Side-Chain Replacements in a Minibinder Against a Bacterial PPC Domain

A loop tyrosine with an arginine close by on either side was the most distinctive residue of this binding site. The target was a PPC domain-containing protein from Gammaproteobacteria, and the binder was a helical protein of 94 residues. All structures and binding effects described here were computed, not measured, and may be mistaken.

Target sequence: MTLTGSYSGGGGGGNQLQNGVPVTGISGASGSTRFWIVDVPAGRSSLNIAISGGSGDADLYVRRGSQPTTSAYDCRPYRTGNNESCAFSNPQAGTWHVMLRGYSAYSGVSLVGNF

Starting binder sequence: QFFSEEDLKELDFLANIIRRNFGLSSLAAQDLEDFKKNPKSNEEDARNFARKFFKRNLSLSERKELYRKLKKLPRFGSKGKYKRIFLDVLKELQ

Predicted complex (target, then binder):
Amino acid sequence: MTLTGSYSGGGGGGNQLQNGVPVTGISGASGSTRFWIVDVPAGRSSLNIAISGGSGDADLYVRRGSQPTTSAYDCRPYRTGNNESCAFSNPQAGTWHVMLRGYSAYSGVSLVGNF
Amino acid sequence: QFFSEEDLKELDFLANIIRRNFGLSSLAAQDLEDFKKNPKSNEEDARNFARKFFKRNLSLSERKELYRKLKKLPRFGSKGKYKRIFLDVLKELQ
């Protein structure tokens, strides 16, 4: 596993998204991948993971239980621009993995999970 | 399933035409392989993939050339669903 474990110097969890709290200013090179997780509790009616804004061209991938690849995912919206979302009804509890893949260099992208 | 096994063979055939006739970047080739290996389960999603793929990876002139090449192809199987989808999307993007 080649996970990049830390993007912050603080004492919080690494790249774990908090419910409804955006991660902003995300950037990456063409061909790069960056990863986050979302811990989804039991009994939630929905999970929405979305990116928005910025410049360049980033693709969103989401997978429950393990990191996505460009060919293994539960959701890959493949929409024009950096405004993409993955919606899941009655999501299974557990760890969900998020990947951004730079199709071209991108910057200023926001990522948020709501559950 | 909206797409049969015959439709998936058609997708593979058309994807190979695209790959052989246009200089795709390694990222574009990855996306085309993903489309072949993880085909969409419904027509709208297949159209959405095709729309973004063609717009992102082919110039206007390349899209017109692809339209011309696909239009000349003989019928693939009894339905030709992917050919119809690709032609419709390419016409839309003209």

That tyrosine, target Y78, lay against binder D31, F49 and K52. From the binder's second helix, L27 touched target Y103, while Q30, D31 and D34 made polar contacts with a group comprising target Y73, R76, Y78 and R101. From the third helix, K52 and R56 formed salt bridges with the acidic group of target D57, D59 and E84. Each trial was made on the current lead, the best design up to that point.

Trial 1 combined G to K at position 23 with L to N at position 27, and the predicted effect was negative. Loop position 23 had no steady target contact with either residue. The asparagine still touched target Y103 and hydrogen bonded to its backbone and to target S30, but the bonds from binder positions 27 and 30 to target R101 disappeared. The trial could not separate the two replacements.

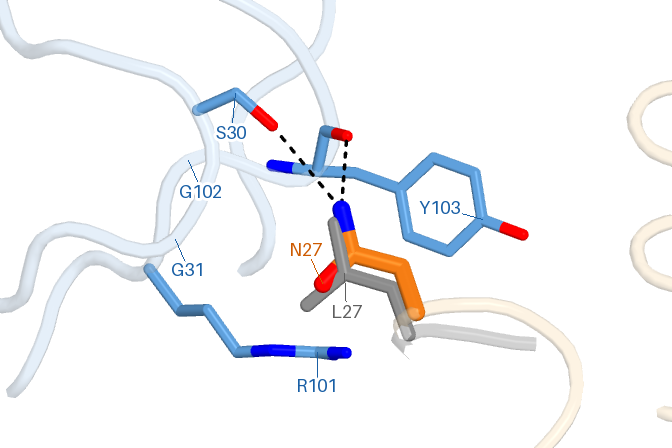
L to N at position 27 near target S30, R101 and Y103, with the old side chain gray, the new one orange and target residues blue. Here and below, any dashes link polar atoms that lie close in one sampled model; some don't hold up in repeat predictions, and the text doesn't count them.

Trial 2 paired F to G at position 49 with R to F at position 56. Predicted affinity decreased sharply, and the binder could not be placed reliably. Previously, F49 had rested on target Y78, and R56 had formed salt bridges with target D57 and D59. Glycine offers no side chain for packing and phenylalanine no charge, so either loss might have been responsible.

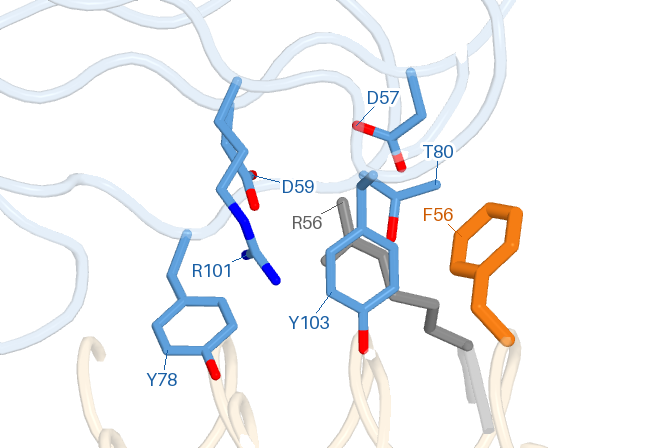
R to F at position 56, with target D57, D59, R101 and Y103.

Trial 3 introduced Q to E at position 30 and D to G at position 34, which together were predicted to improve binding. Glutamate turned a hydrogen bond with target R101 into a salt bridge and touched target T70. Glycine gave up the aspartate's bonds to target Y73 and R76 and only grazed the loop around target S71, which binder K37 now touched. Binder D31 lost contacts with target Y78 and R101. Better charge pairing, extra room beside the loop, or both may have outweighed these losses. This design became the current lead.

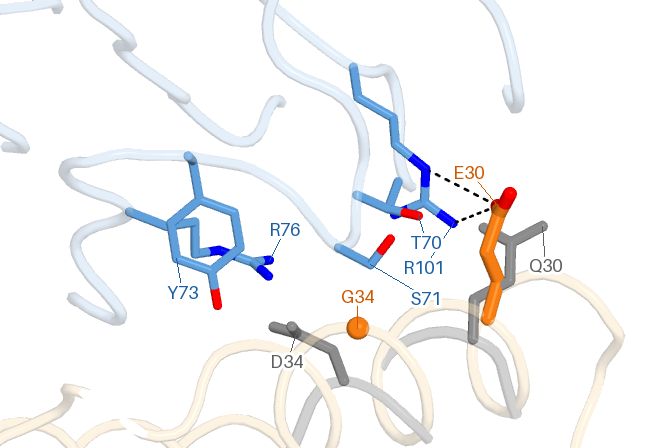
Q to E at position 30 and D to G at position 34, with target T70, S71, Y73, R76 and R101.

In trial 4, A to L at position 46 made the modelled interaction weaker. Neither residue at this third-helix position held a steady contact with the target, so the contacts did not explain the result.

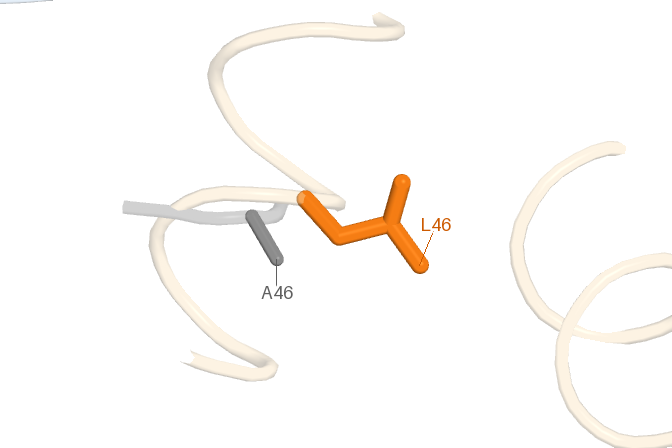
A to L at position 46, with no target residue near enough to draw.

Trial 5, S to K at position 78, left predicted affinity essentially unchanged. This binder loop position made no lasting target contact before or after, which probably let it tolerate the added charge. The replacement was not kept.

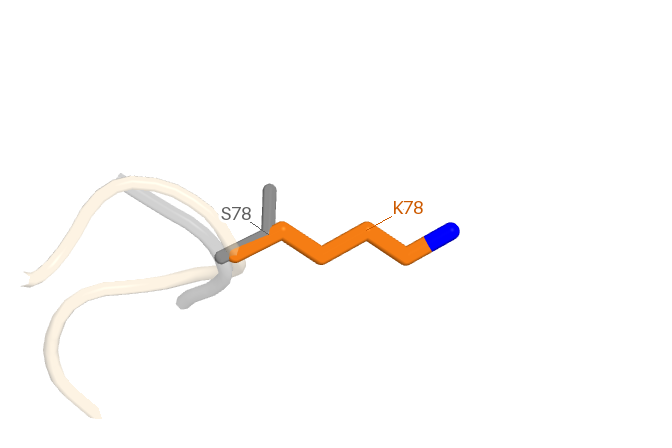
S to K at position 78, with no target residue within drawing range.

With G to Q at position 34 in trial 6, predicted affinity was much lower. Glycine had sat just against target T70, S71 and Y73, whereas the glutamine variant gave no dependable model of the complex. A side chain here may have crowded the target loop.

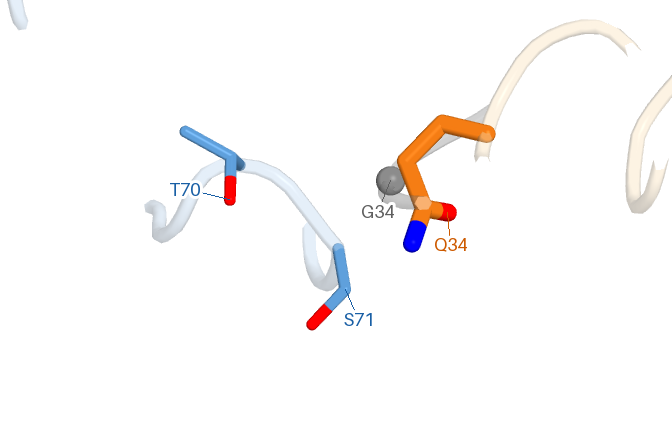
G to Q at position 34, with target T70 and S71.

Trial 7 tested G to E at position 34, and the predicted effect was strongly negative. Glutamate lay against target Y73 and hydrogen bonded to it, while binder E30 gained a bond to target T70 and D31 regained target Y78. However, binder K37 no longer leaned on target S71, nor N38 on target Y73. The new bonds apparently did not compensate for a looser fit along the loop.

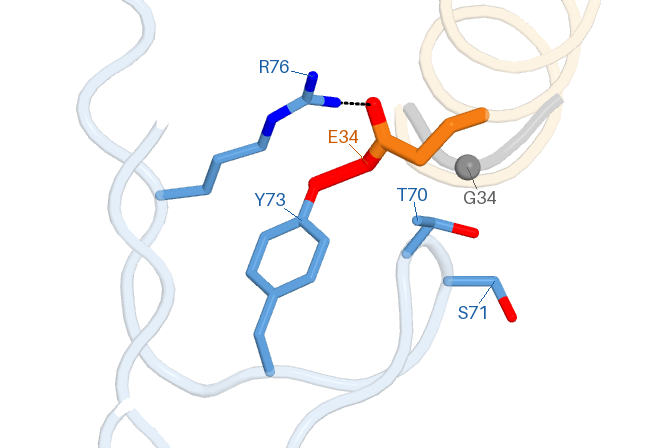
G to E at position 34, with target T70, S71, Y73 and R76.

Trial 8 joined G to N at position 34 with F to I at position 49. The pair was predicted to impair binding severely, and no trustworthy bound arrangement emerged. Asparagine added bulk where glycine had skimmed the target loop, and isoleucine removed the ring that had met target Y78. Their separate contributions remained unknown.

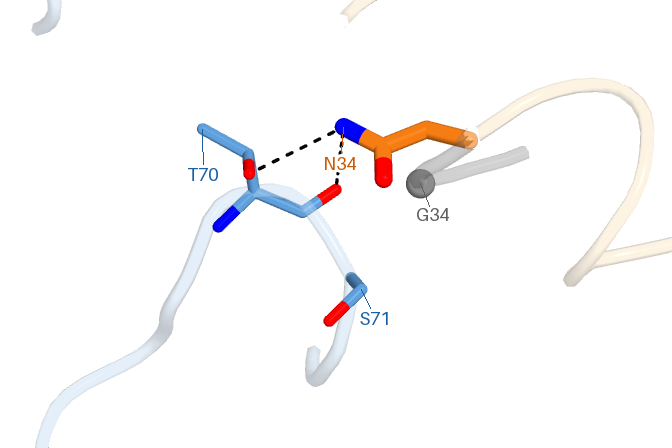
G to N at position 34, with target T70 and S71.

In trial 9, F to M at position 49 made little difference to predicted affinity. Methionine lay against target Y78 as phenylalanine had, suggesting that a long, flexible nonpolar side chain could stand in for the ring. The current lead retained phenylalanine.

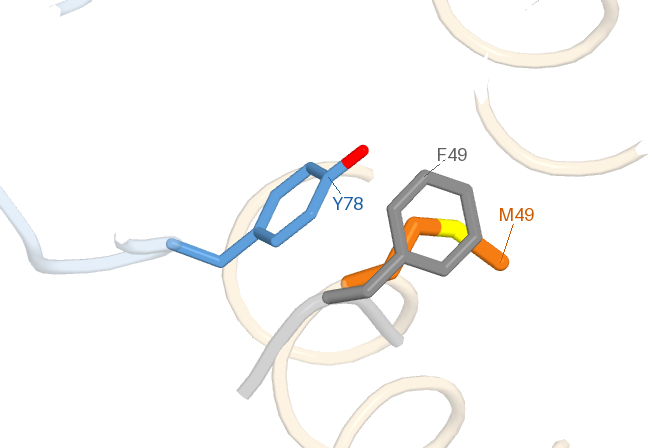
F to M at position 49, with target Y78.

After F to T at position 49 in trial 10, the modelled interaction became much weaker. Threonine still reached target Y78, and binder D31 regained its contacts with that ring. Being short and polar, threonine probably covered the tyrosine less well than phenylalanine or methionine. Its branching close to the backbone also tends to suit helices poorly.

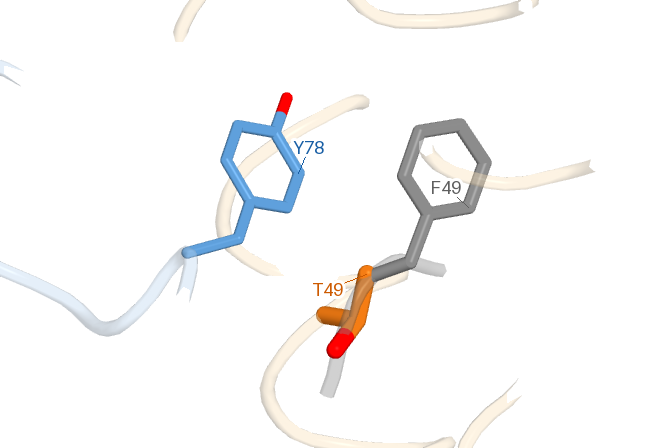
F to T at position 49, with target Y78.

Trial 11 made two replacements, D to Q at position 31 and F to Y at position 49. Predicted affinity decreased greatly, and the binder's placement was too uncertain for new contacts to be read. Glutamine removed a charge that had lain unfavorably near target D59 but had also paired with target R76. Tyrosine added a hydroxyl to the ring that had met target Y78. Either could have caused the decline.

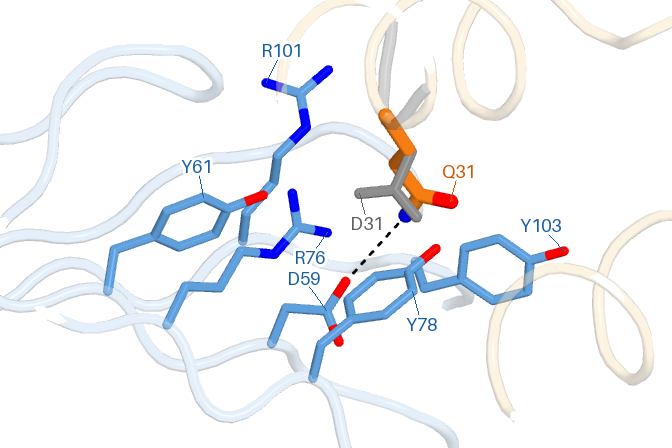
D to Q at position 31, with target D59, R76, Y78 and R101.

For E to K at position 44, in trial 12, the predicted effect was neutral. Glutamate had only brushed target R79, and lysine made no steady contact, so this third-helix charge seemed to matter little. The current lead stayed as it was.

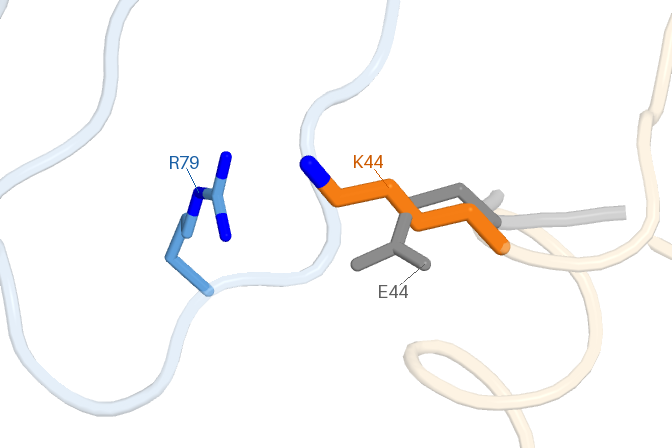
E to K at position 44, with target R79.

Trial 13 combined E to D at position 44 with R to I at position 56, and predicted affinity was far lower. Aspartate had no steady target contact. Isoleucine still touched target Y103 but could not replace the arginine's salt bridges to target D57 and D59. Binder K52 picked up target D57 and Y103 while releasing target E84. Since position 44 had tolerated a charge reversal, losing the arginine was the likelier cause, although it was not tested alone.

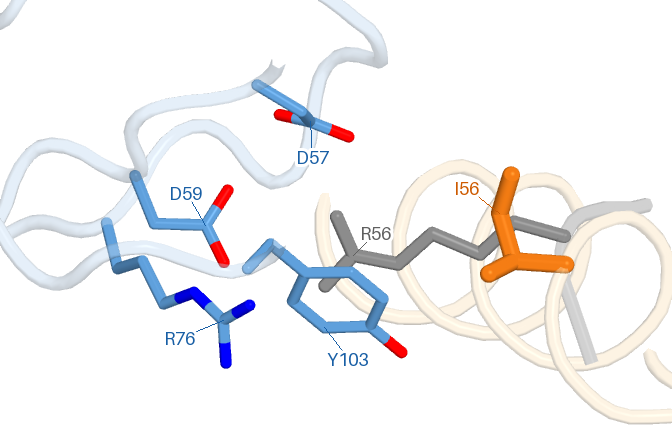
R to I at position 56, with target D57, D59, R76 and Y103.

In trial 14, D to E at position 45 made the modelled interaction stronger. Aspartate had grazed target Y78, yet glutamate made no steady target contact. Elsewhere, binder L27 settled against target R101, D31 recovered its salt bridge to that arginine, and the G34 backbone hydrogen bonded to target Y73, while K37 eased away from target S71. Glutamate generally favors helices more than aspartate does, so it may have acted indirectly through the third helix. This design became the current lead.

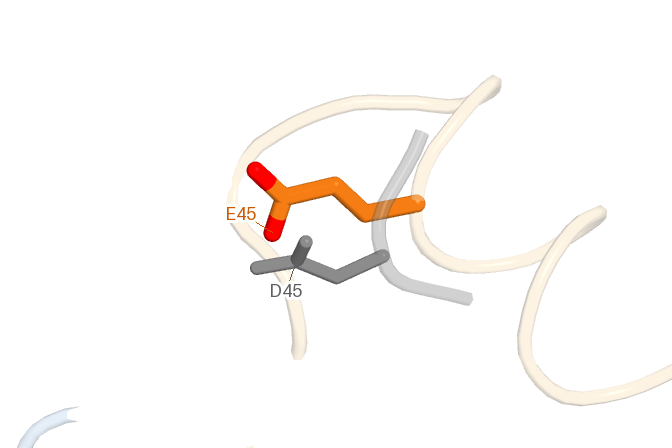
D to E at position 45, with no target residue close enough to show.

Trial 15, E to R at position 30, was predicted to impair binding greatly. The salt bridge to target R101 vanished, and the new arginine made only glancing contact with target T70 and R101. Exchanging an attractive charge pair for a repulsive one was the probable reason.

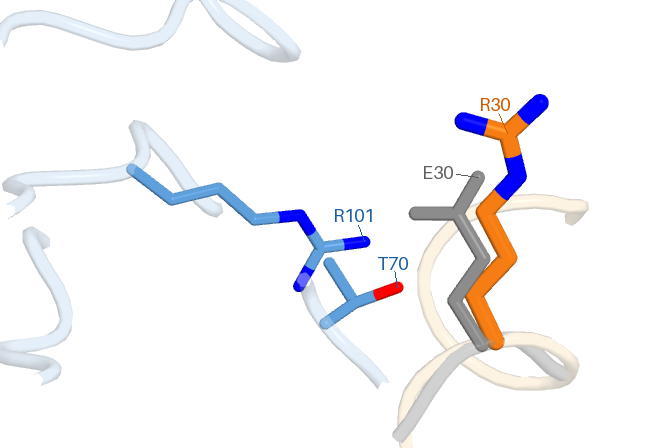
E to R at position 30, with target T70 and R101.

Trial 16 made L to N at position 27 on its own, and predicted affinity decreased steeply. Leucine had nestled against target G31, R101 and Y103. Asparagine hydrogen bonded to target S30, R101 and the Y103 backbone but kept only the packing against Y103, and binder G34 lost its bond to target Y73. Nonpolar coverage appeared to be worth more here than hydrogen bonds, which water can also supply.

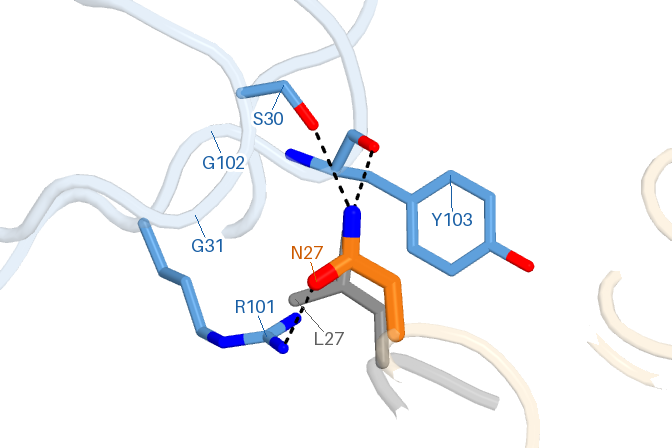
L to N at position 27, with target S30, G31, R101 and Y103.

With K to I at position 37 in trial 17, the modelled interaction became far weaker. Isoleucine pressed on target S71, which lysine had only skimmed. Meanwhile, binder N38 lost its bond to the target S71 backbone, G34 its bond to target Y73, and L27 its packing against target R101. The stiff, branched side chain may have shifted the second helix.

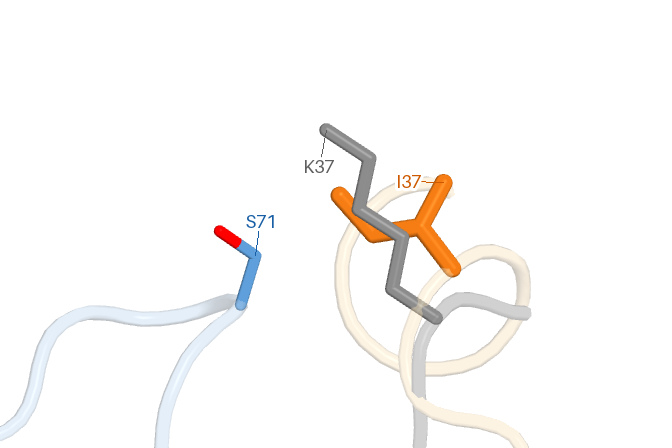
K to I at position 37, with target S71.

Trial 18 paired F to Y at position 3 with L to N at position 27, for a strongly negative predicted effect. Position 3 stayed clear of the target. Asparagine again traded packing for hydrogen bonds around target S30 and Y103. Binder G34 and F35 lost contacts with target Y73 and Y78, respectively, despite new ones at target T70 and S71. Trial 16 suggested that the asparagine alone could account for the decline.

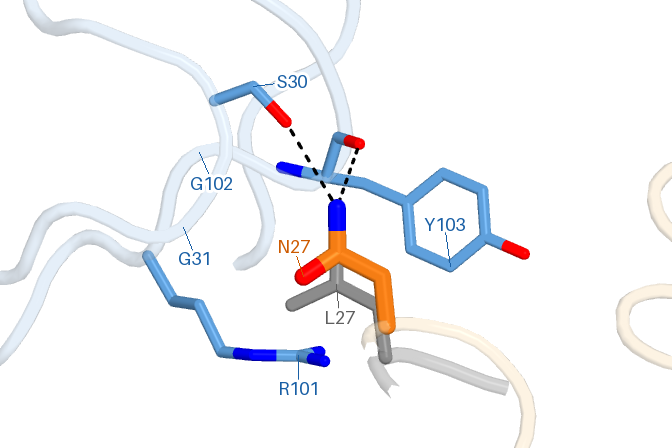
L to N at position 27, with target S30, R101, G102 and Y103.

Trial 19 introduced K to N at position 37 and N to S at position 38. Predicted affinity was much lower. Position 37 still only grazed target S71. Serine, in the loop after the second helix, touched target S71 and bonded to Y73, but lacked the former hydrogen bond to the S71 backbone. Binder L27 and G34 also lost contacts with target R101 and Y73, respectively. Neither replacement could be singled out.

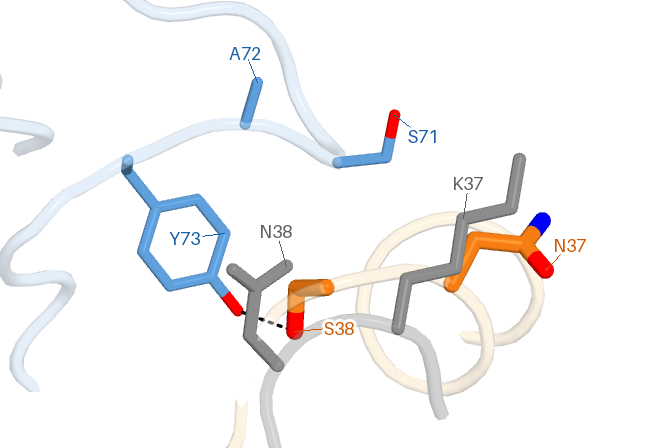
K to N at position 37 and N to S at position 38, with target S71, A72 and Y73.

The best design overall came from trial 14 and carried Q to E at position 30, D to G at position 34 and D to E at position 45. Its interface was modelled with confidence, and its predicted affinity was far higher than that of the starting binder.

Final binder sequence: QFFSEEDLKELDFLANIIRRNFGLSSLAAEDLEGFKKNPKSNEEEARNFARKFFKRNLSLSERKELYRKLKKLPRFGSKGKYKRIFLDVLKELQ

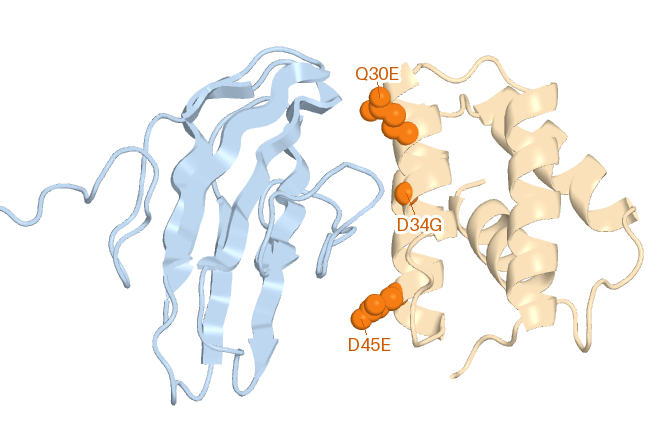
The final complex, with the target pale blue, the binder pale orange and side chains that differ from the start as orange spheres.

The predictions favored a binder that matched both charged patches of this target. Acidic residues at binder positions 30 and 31 met target R101 and R76, while basic residues at 52 and 56 met target D57, D59 and E84. Between and beside these pairs, the models preferred nonpolar cover: leucine at 27 against target Y103, and phenylalanine or methionine at 49 against target Y78, helped by binder F35. Along the target loop from T70 to Y73, they favored glycine at 34, lysine at 37 and asparagine at 38, and away from direct contact, glutamate at 45.

The predictions argued against a positive charge at binder position 30, glutamine or glutamate at 34, isoleucine at 37, leucine at 46, short polar residues at 27 or 49, and probably an uncharged residue at 56. Extra hydrogen bonds did not rescue designs that gave up close packing.